The target is a CMD domain-containing protein from Zwartia: MTNPPASAPQQDTLDRILGLTPGSLAFETRHQRAKVVDATQASEDLLLGAPIEGLPMSDRLLVALLACALTPSPELSAEYARRLHALNVPASLIESVSQGMIEQIQDTRLKQILSFTNTLITEPIKADKQALLTLQASGLTTPQITALAQLIAFVSYQVRVSAGLKALKTFGAQS

The starting binder is a nanobody, numbered sequentially along its chain: QVQLVESGGGLVQPGRSLRLSCAASGYISNFDFEAWYRQAPGKQRELVASIIMGVLRLYADSVKGRFTISRDNGKNTVYLQMNSLKPEDTAVYYCNVFLGQYWGQGTQVTVSS

A model of the two together, with the target as the first chain:
Amino acid sequence: MTNPPASAPQQDTLDRILGLTPGSLAFETRHQRAKVVDATQASEDLLLGAPIEGLPMSDRLLVALLACALTPSPELSAEYARRLHALNVPASLIESVSQGMIEQIQDTRLKQILSFTNTLITEPIKADKQALLTLQASGLTTPQITALAQLIAFVSYQVRVSAGLKALKTFGAQS
Amino acid sequence: QVQLVESGGGLVQPGRSLRLSCAASGYISNFDFEAWYRQAPGKQRELVASIIMGVLRLYADSVKGRFTISRDNGKNTVYLQMNSLKPEDTAVYYCNVFLGQYWGQGTQVTVSS
């Protein structure tokens, strides 16, 4: 946990964006595996809350936003877009990425990062040795590529958990 | 709860091979990250190898071509095959899953003539 710790506990991101409240079916079911819940939030905090050398927060949030656009997840897309706006990332860039449109990006390094993100999510078999060499040619080190890939995998996992919790929330509301 | 147990370390001569294993217990389905790290005395822990999203294999430059990471989906086990071992590979090797949140206790590898 890298946040200033002590004055109030932070609300879990998925609980917040999906409106999961204590006592509800979805909340109680999710929290039966408390260590997984805690590990999920800790992974988000590490990958999207702490500094990573060579991977600015705005780049990492754009990766997360693109991953959410491609899978897709409306709730996570909205959350990551909100964080990007709070960092004063240009609205036109946020809008393009939220729609999965990266062809017009002028920053070559960012474009390569987002192209790798698209490949790993939509055509993972093609995320091979050549894709890694392309990232290295753009100036990313092996640790930076590892962190980027970890972030993509985490957001893909986060989308899957979110979809399951939405379904459970809908079922509980119909009863 | 996930628990990780590394095994397979030991003392070997340069040029020899070892195979490290990391057995995971508990709920680990849909983990899209498995890795081996190592830490030599007085040095920072470094990534040795990882499998990401089941398809992307990444290796440190110092081990590329000599080490191979793999997994046995049926047994929840991750392996590190270490060939052509060098004294510089001497370290405690740690298994890591779920994006850095679950760590094993480590297994010592010593490569010495």

All structures and effects described here come from computation, and none has been measured experimentally.

What happens on changing the binder's glutamine 101 to arginine, where CDR3 meets the target's Ala39? The variant ranks worse than the starting design, which remains the template. Arginine reaches the target's Ala39 and Ala42, but neither offers its charge a partner, which may explain the cost.

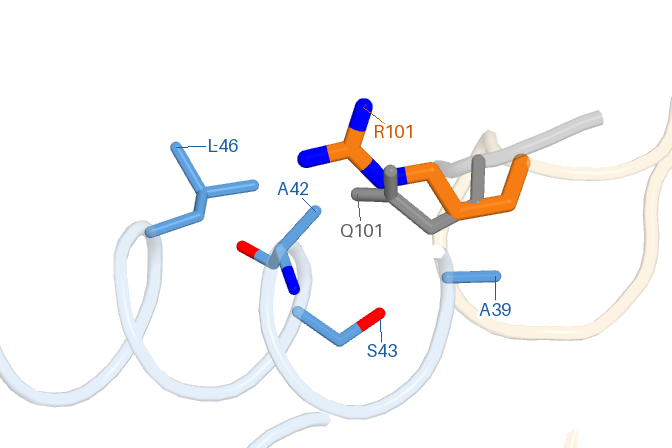
Glutamine 101 to arginine near Ala39 and Ala42, with the old side chain gray, the new one orange and target residues blue. The close-ups each come from a single predicted structure, whose polar contacts are dashed; only those that persist from model to model count as bonds in the text.

How does isoleucine 52 to valine fare, at a CDR2 position resting on the target's Ala149? The ranking hardly moves, and isoleucine stays. Valine keeps that contact, suggesting that the extra carbon is dispensable here, while the binder's Tyr102 gains a hydrogen bond to the backbone of target Lys35.

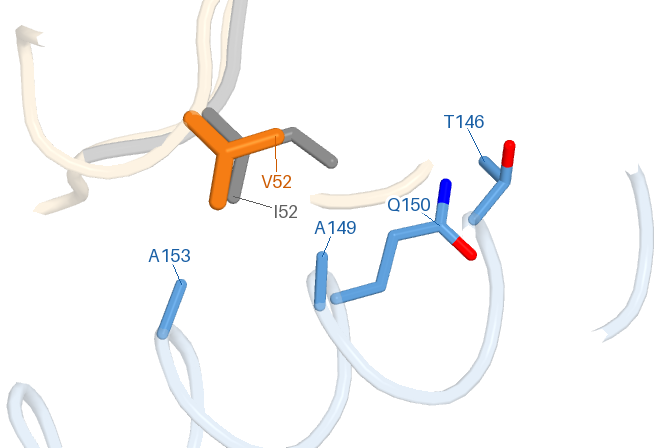
Isoleucine 52 to valine near the target's Ala149.

What follows from phenylalanine 98 to histidine, in CDR3, where the ring lies against the target's Ala39, Thr40 and Tyr157? This replacement is predicted to destabilize the complex and is dropped. Histidine holds no lasting contact, and the binder's Tyr27 leaves target Arg33. A polar ring probably suits this largely nonpolar patch poorly.

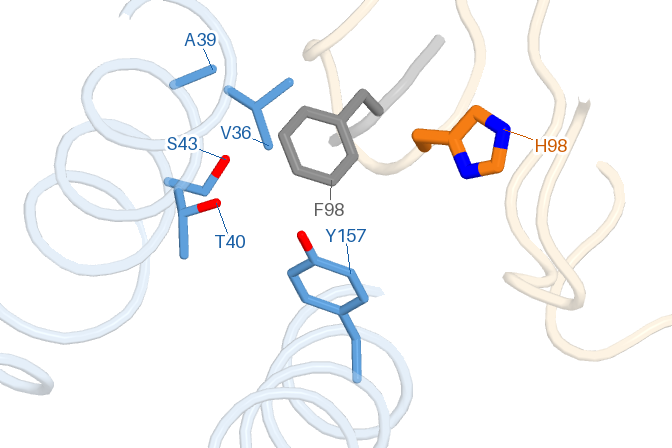
Phenylalanine 98 to histidine near the target's Ala39, Thr40 and Tyr157.

What about combining aspartate 32 to phenylalanine, methionine 53 to phenylalanine and leucine 58 to isoleucine? In CDR1, Asp32 forms a salt bridge with the target's Arg160. In CDR2, Met53 touches the target's Leu120 and Ala153, and Leu58 its Leu132, Ile145 and Thr146.

The combination ranks better and becomes the template. Phe32 lies against the target's Ala153 and Arg160, Phe53 meets its Leu120, Ile152 and Ser156, and Ile58 keeps only Leu132. The rings may bury more helical surface, but no single replacement can be credited.

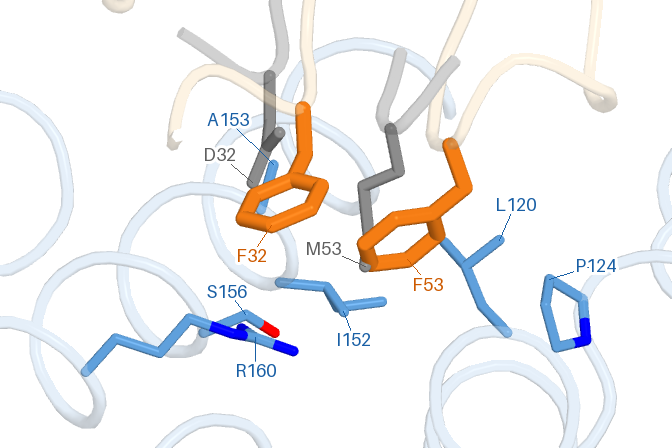
Methionine 53 and aspartate 32, each to phenylalanine, near the target's Leu120, Ile152, Ala153 and Arg160.

What does phenylalanine 32 to valine do to the binder's hold on target Ala153 and Arg160? It is expected to reduce affinity, so phenylalanine stays. Valine retains only Ala153, apparently too short to reach the arginine.

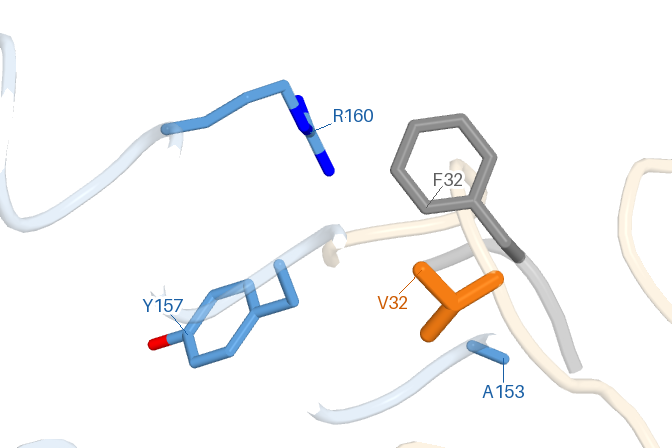
Phenylalanine 32 to valine near the target's Ala153 and Arg160.

How does phenylalanine 98 to tyrosine play out against the target's Ala39, Thr40 and Tyr157? The variant ranks far worse and is discarded. Tyrosine only grazes the target's Ser43 and Tyr157, and the binder's Ile58 loses target Leu132. The site may have neither room nor a partner for the hydroxyl.

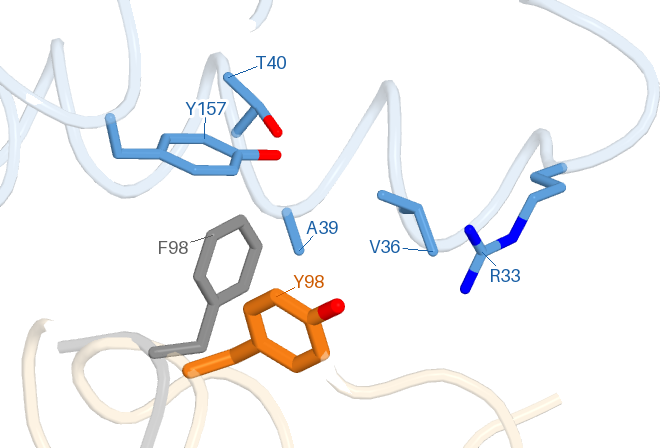
Phenylalanine 98 to tyrosine near the target's Ala39, Thr40 and Tyr157.

What comes of arginine 57 to serine, at a CDR2 position that just brushes the target's Leu132? Predicted stability is essentially unchanged, and the template stands. Serine makes the same glancing contact, so this side chain probably contributes little.

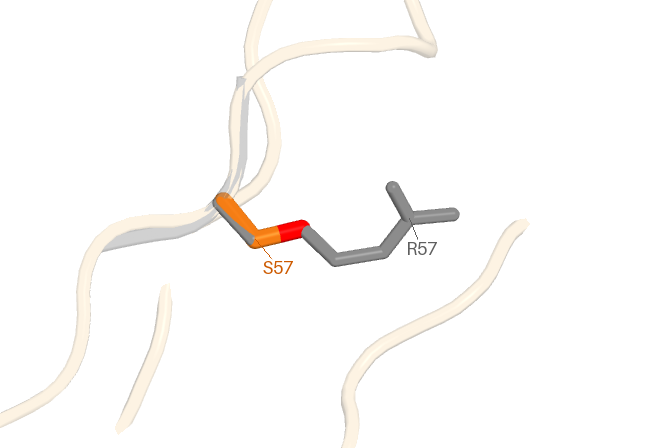
Arginine 57 to serine, with no target residue close enough to show.

What is the effect of isoleucine 28 to glutamate, at a CDR1 position with no lasting target contact? The two rank about equally, and isoleucine is kept. Glutamate also stays unengaged, forming no salt bridge with the target's nearby Arg33.

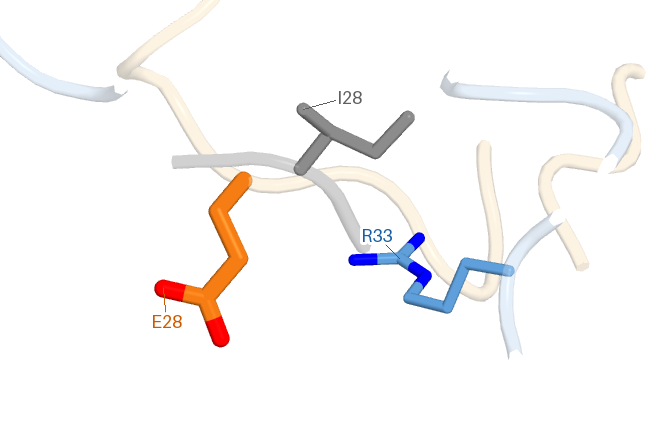
Isoleucine 28 to glutamate near the target's Arg33.

How does the complex respond to valine 55 to tryptophan, where CDR2 sits against the target's Pro124? The replacement is predicted to destabilize it and is not kept. Tryptophan gives up Pro124 and merely skims the target's Leu120 and Asp128. The binder's Tyr27 gains target Val36, but its Leu56 loses target Phe116, suggesting that the bulky ring unsettles CDR2.

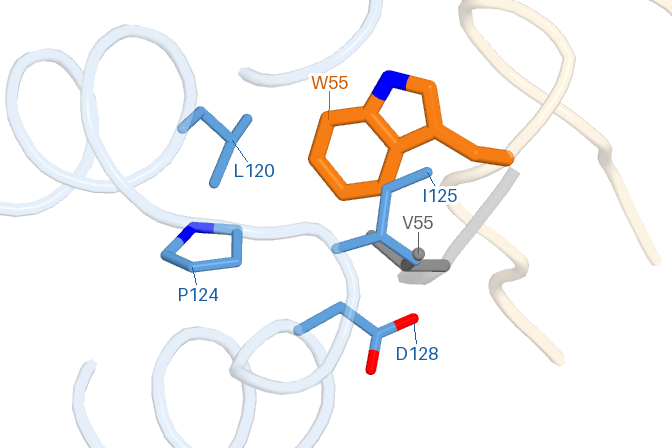
Valine 55 to tryptophan near the target's Leu120, Pro124 and Asp128.

What of phenylalanine 98 to leucine, again beside the target's Ala39, Thr40 and Tyr157? This variant is expected to enhance affinity and becomes the template. Leucine settles against the target's Ala153, Phe154 and Tyr157, while the binder's Leu99 trades target Ser43 and Gln150 for Ala39 and Tyr157. A smaller, wholly nonpolar side chain seems to let both residues nestle between the helices.

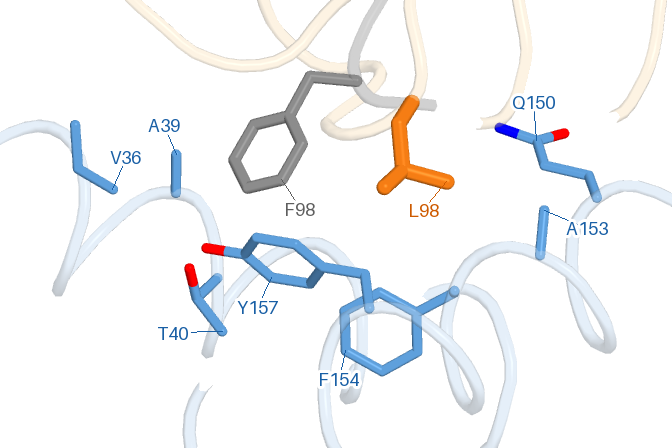
Phenylalanine 98 to leucine near the target's Ala153, Phe154 and Tyr157.

Where does serine 29 to phenylalanine lead, at a CDR1 position that stays clear of the target? The ranking is much the same, so serine remains. The ring finds no stable contact either, and presumably buries nothing useful.

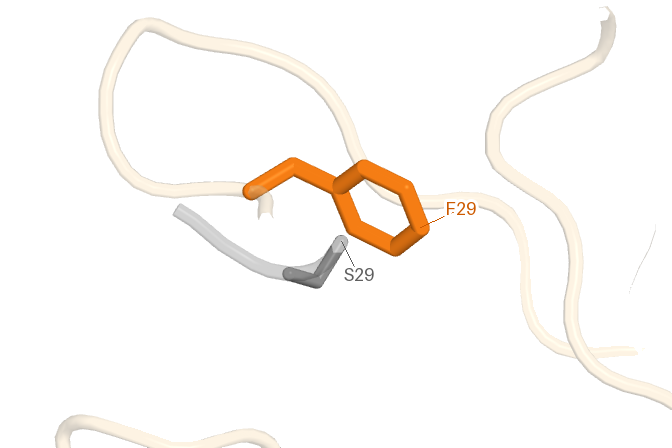
Serine 29 to phenylalanine, with no target residue near enough to draw.

What results from glutamine 101 to histidine, now that the glutamine touches the target's Ala39 and Ala42 and hydrogen-bonds to its Ser43? Expected affinity is about the same, and glutamine stays. Histidine preserves these interactions and adds hydrogen bonds to the backbone of Ala39 and Ser43. These may simply replace bonds to water.

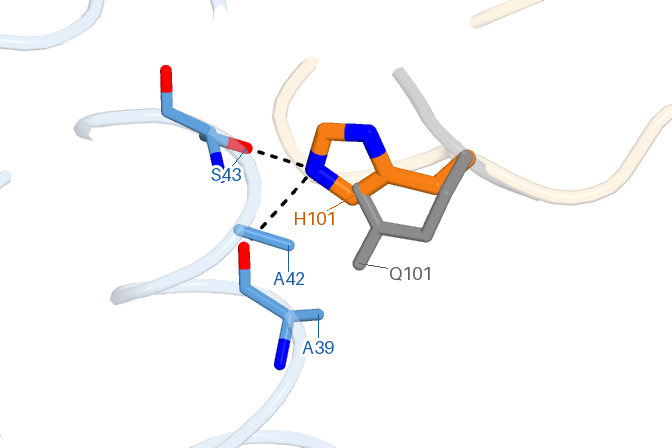
Glutamine 101 to histidine near the target's Ala39, Ala42 and Ser43.

How does phenylalanine 32 to isoleucine compare, with the ring now resting on the target's Ser156, Tyr157 and Arg160? The variant is predicted to destabilize the complex greatly and is dropped. Isoleucine touches the target's Ala153, Tyr157 and Arg160. Elsewhere hydrogen bonds appear, but the binder's Phe33, Ile58 and Leu99 lose nonpolar contacts. As with valine, branching near the backbone may fit badly, though the contacts do not explain so large a loss.

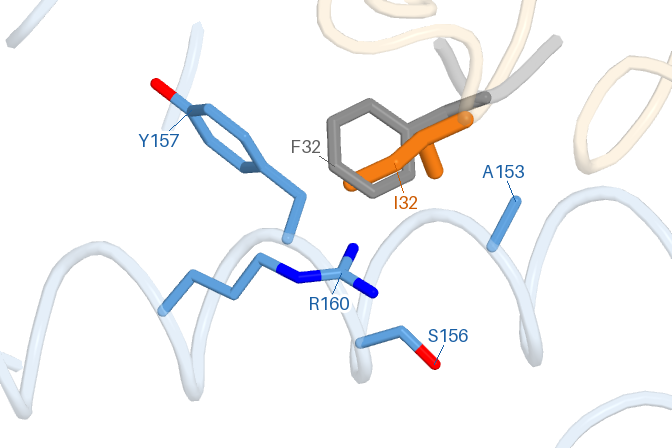
Phenylalanine 32 to isoleucine near the target's Ser156, Tyr157 and Arg160.

What does isoleucine 52 to valine do in this template, where the isoleucine touches the target's Leu120 and Ala149? This time it ranks better and is carried forward. Valine keeps only Ala149, the binder's Ile58 loses target Ile145, and the backbone of its Gly100 gains a hydrogen bond to target Ser43. The same replacement was neutral earlier, so the intervening changes may make a smaller residue easier to seat.

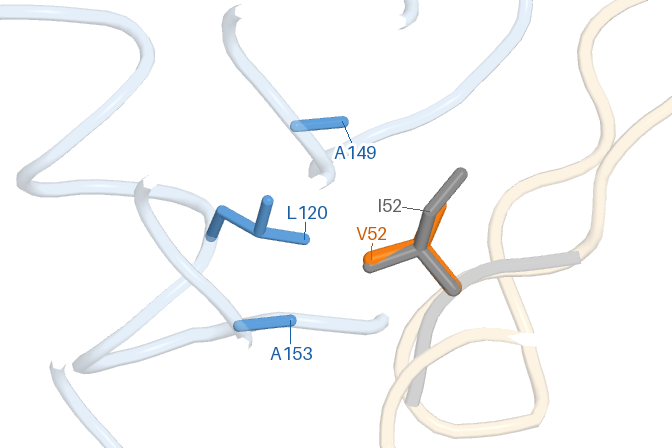
Isoleucine 52 to valine near the target's Leu120 and Ala149.

What happens with asparagine 30 to isoleucine, phenylalanine 32 to aspartate and glutamine 101 to phenylalanine together? Asn30, in CDR1, has no persistent contact. Phe32 covers the target's Ala153, Ser156, Tyr157 and Arg160, and Gln101 meets its Ala39 and Ala42.

The variant ranks level with the template, which is retained. Ile30 stays unengaged, Asp32 restores the salt bridge to target Arg160, and Phe101 touches the target's Ala42 and Leu46, while the binder's Gly100 loses its hydrogen bond. Gains and losses may cancel, but they cannot be separated.

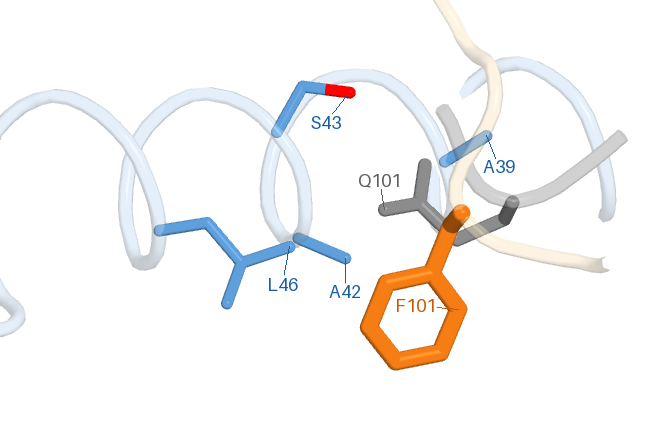
Glutamine 101 to phenylalanine near the target's Ala42 and Leu46.

The best design carries Phe32, Val52, Phe53, Ile58 and Leu98, and ranks far better than the start, with a confidently predicted interface: QVQLVESGGGLVQPGRSLRLSCAASGYISNFFFEAWYRQAPGKQRELVASIVFGVLRIYADSVKGRFTISRDNGKNTVYLQMNSLKPEDTAVYYCNVLLGQYWGQGTQVTVSS

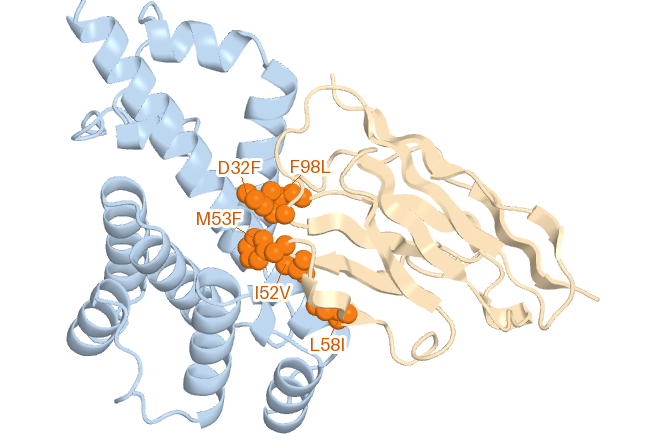
The final complex, with the target pale blue, the binder pale orange and the changed side chains as orange spheres.

For this target, the predictions favor well-fitted nonpolar side chains along its helices. In CDR3, leucines at 98 and 99 cover the target's Phe154 and Tyr157, and histidine or tyrosine at 98 is best avoided. At 101, glutamine or histidine serves better than arginine.

In CDR1, phenylalanine at 32 spans the target's surface from Ala153 to Arg160. Valine and isoleucine are disfavored there, while aspartate remains possible in combination with other replacements. In CDR2, the models prefer valine at 52 beside target Ala149, and valine over tryptophan at 55 beside target Pro124. Phe53, Leu56 and Ile58 cover the patch around the target's Leu120 and Leu132, though none is tested alone. The replacements at binder positions 28, 29 and 57, which hardly engage the target, make little predicted difference.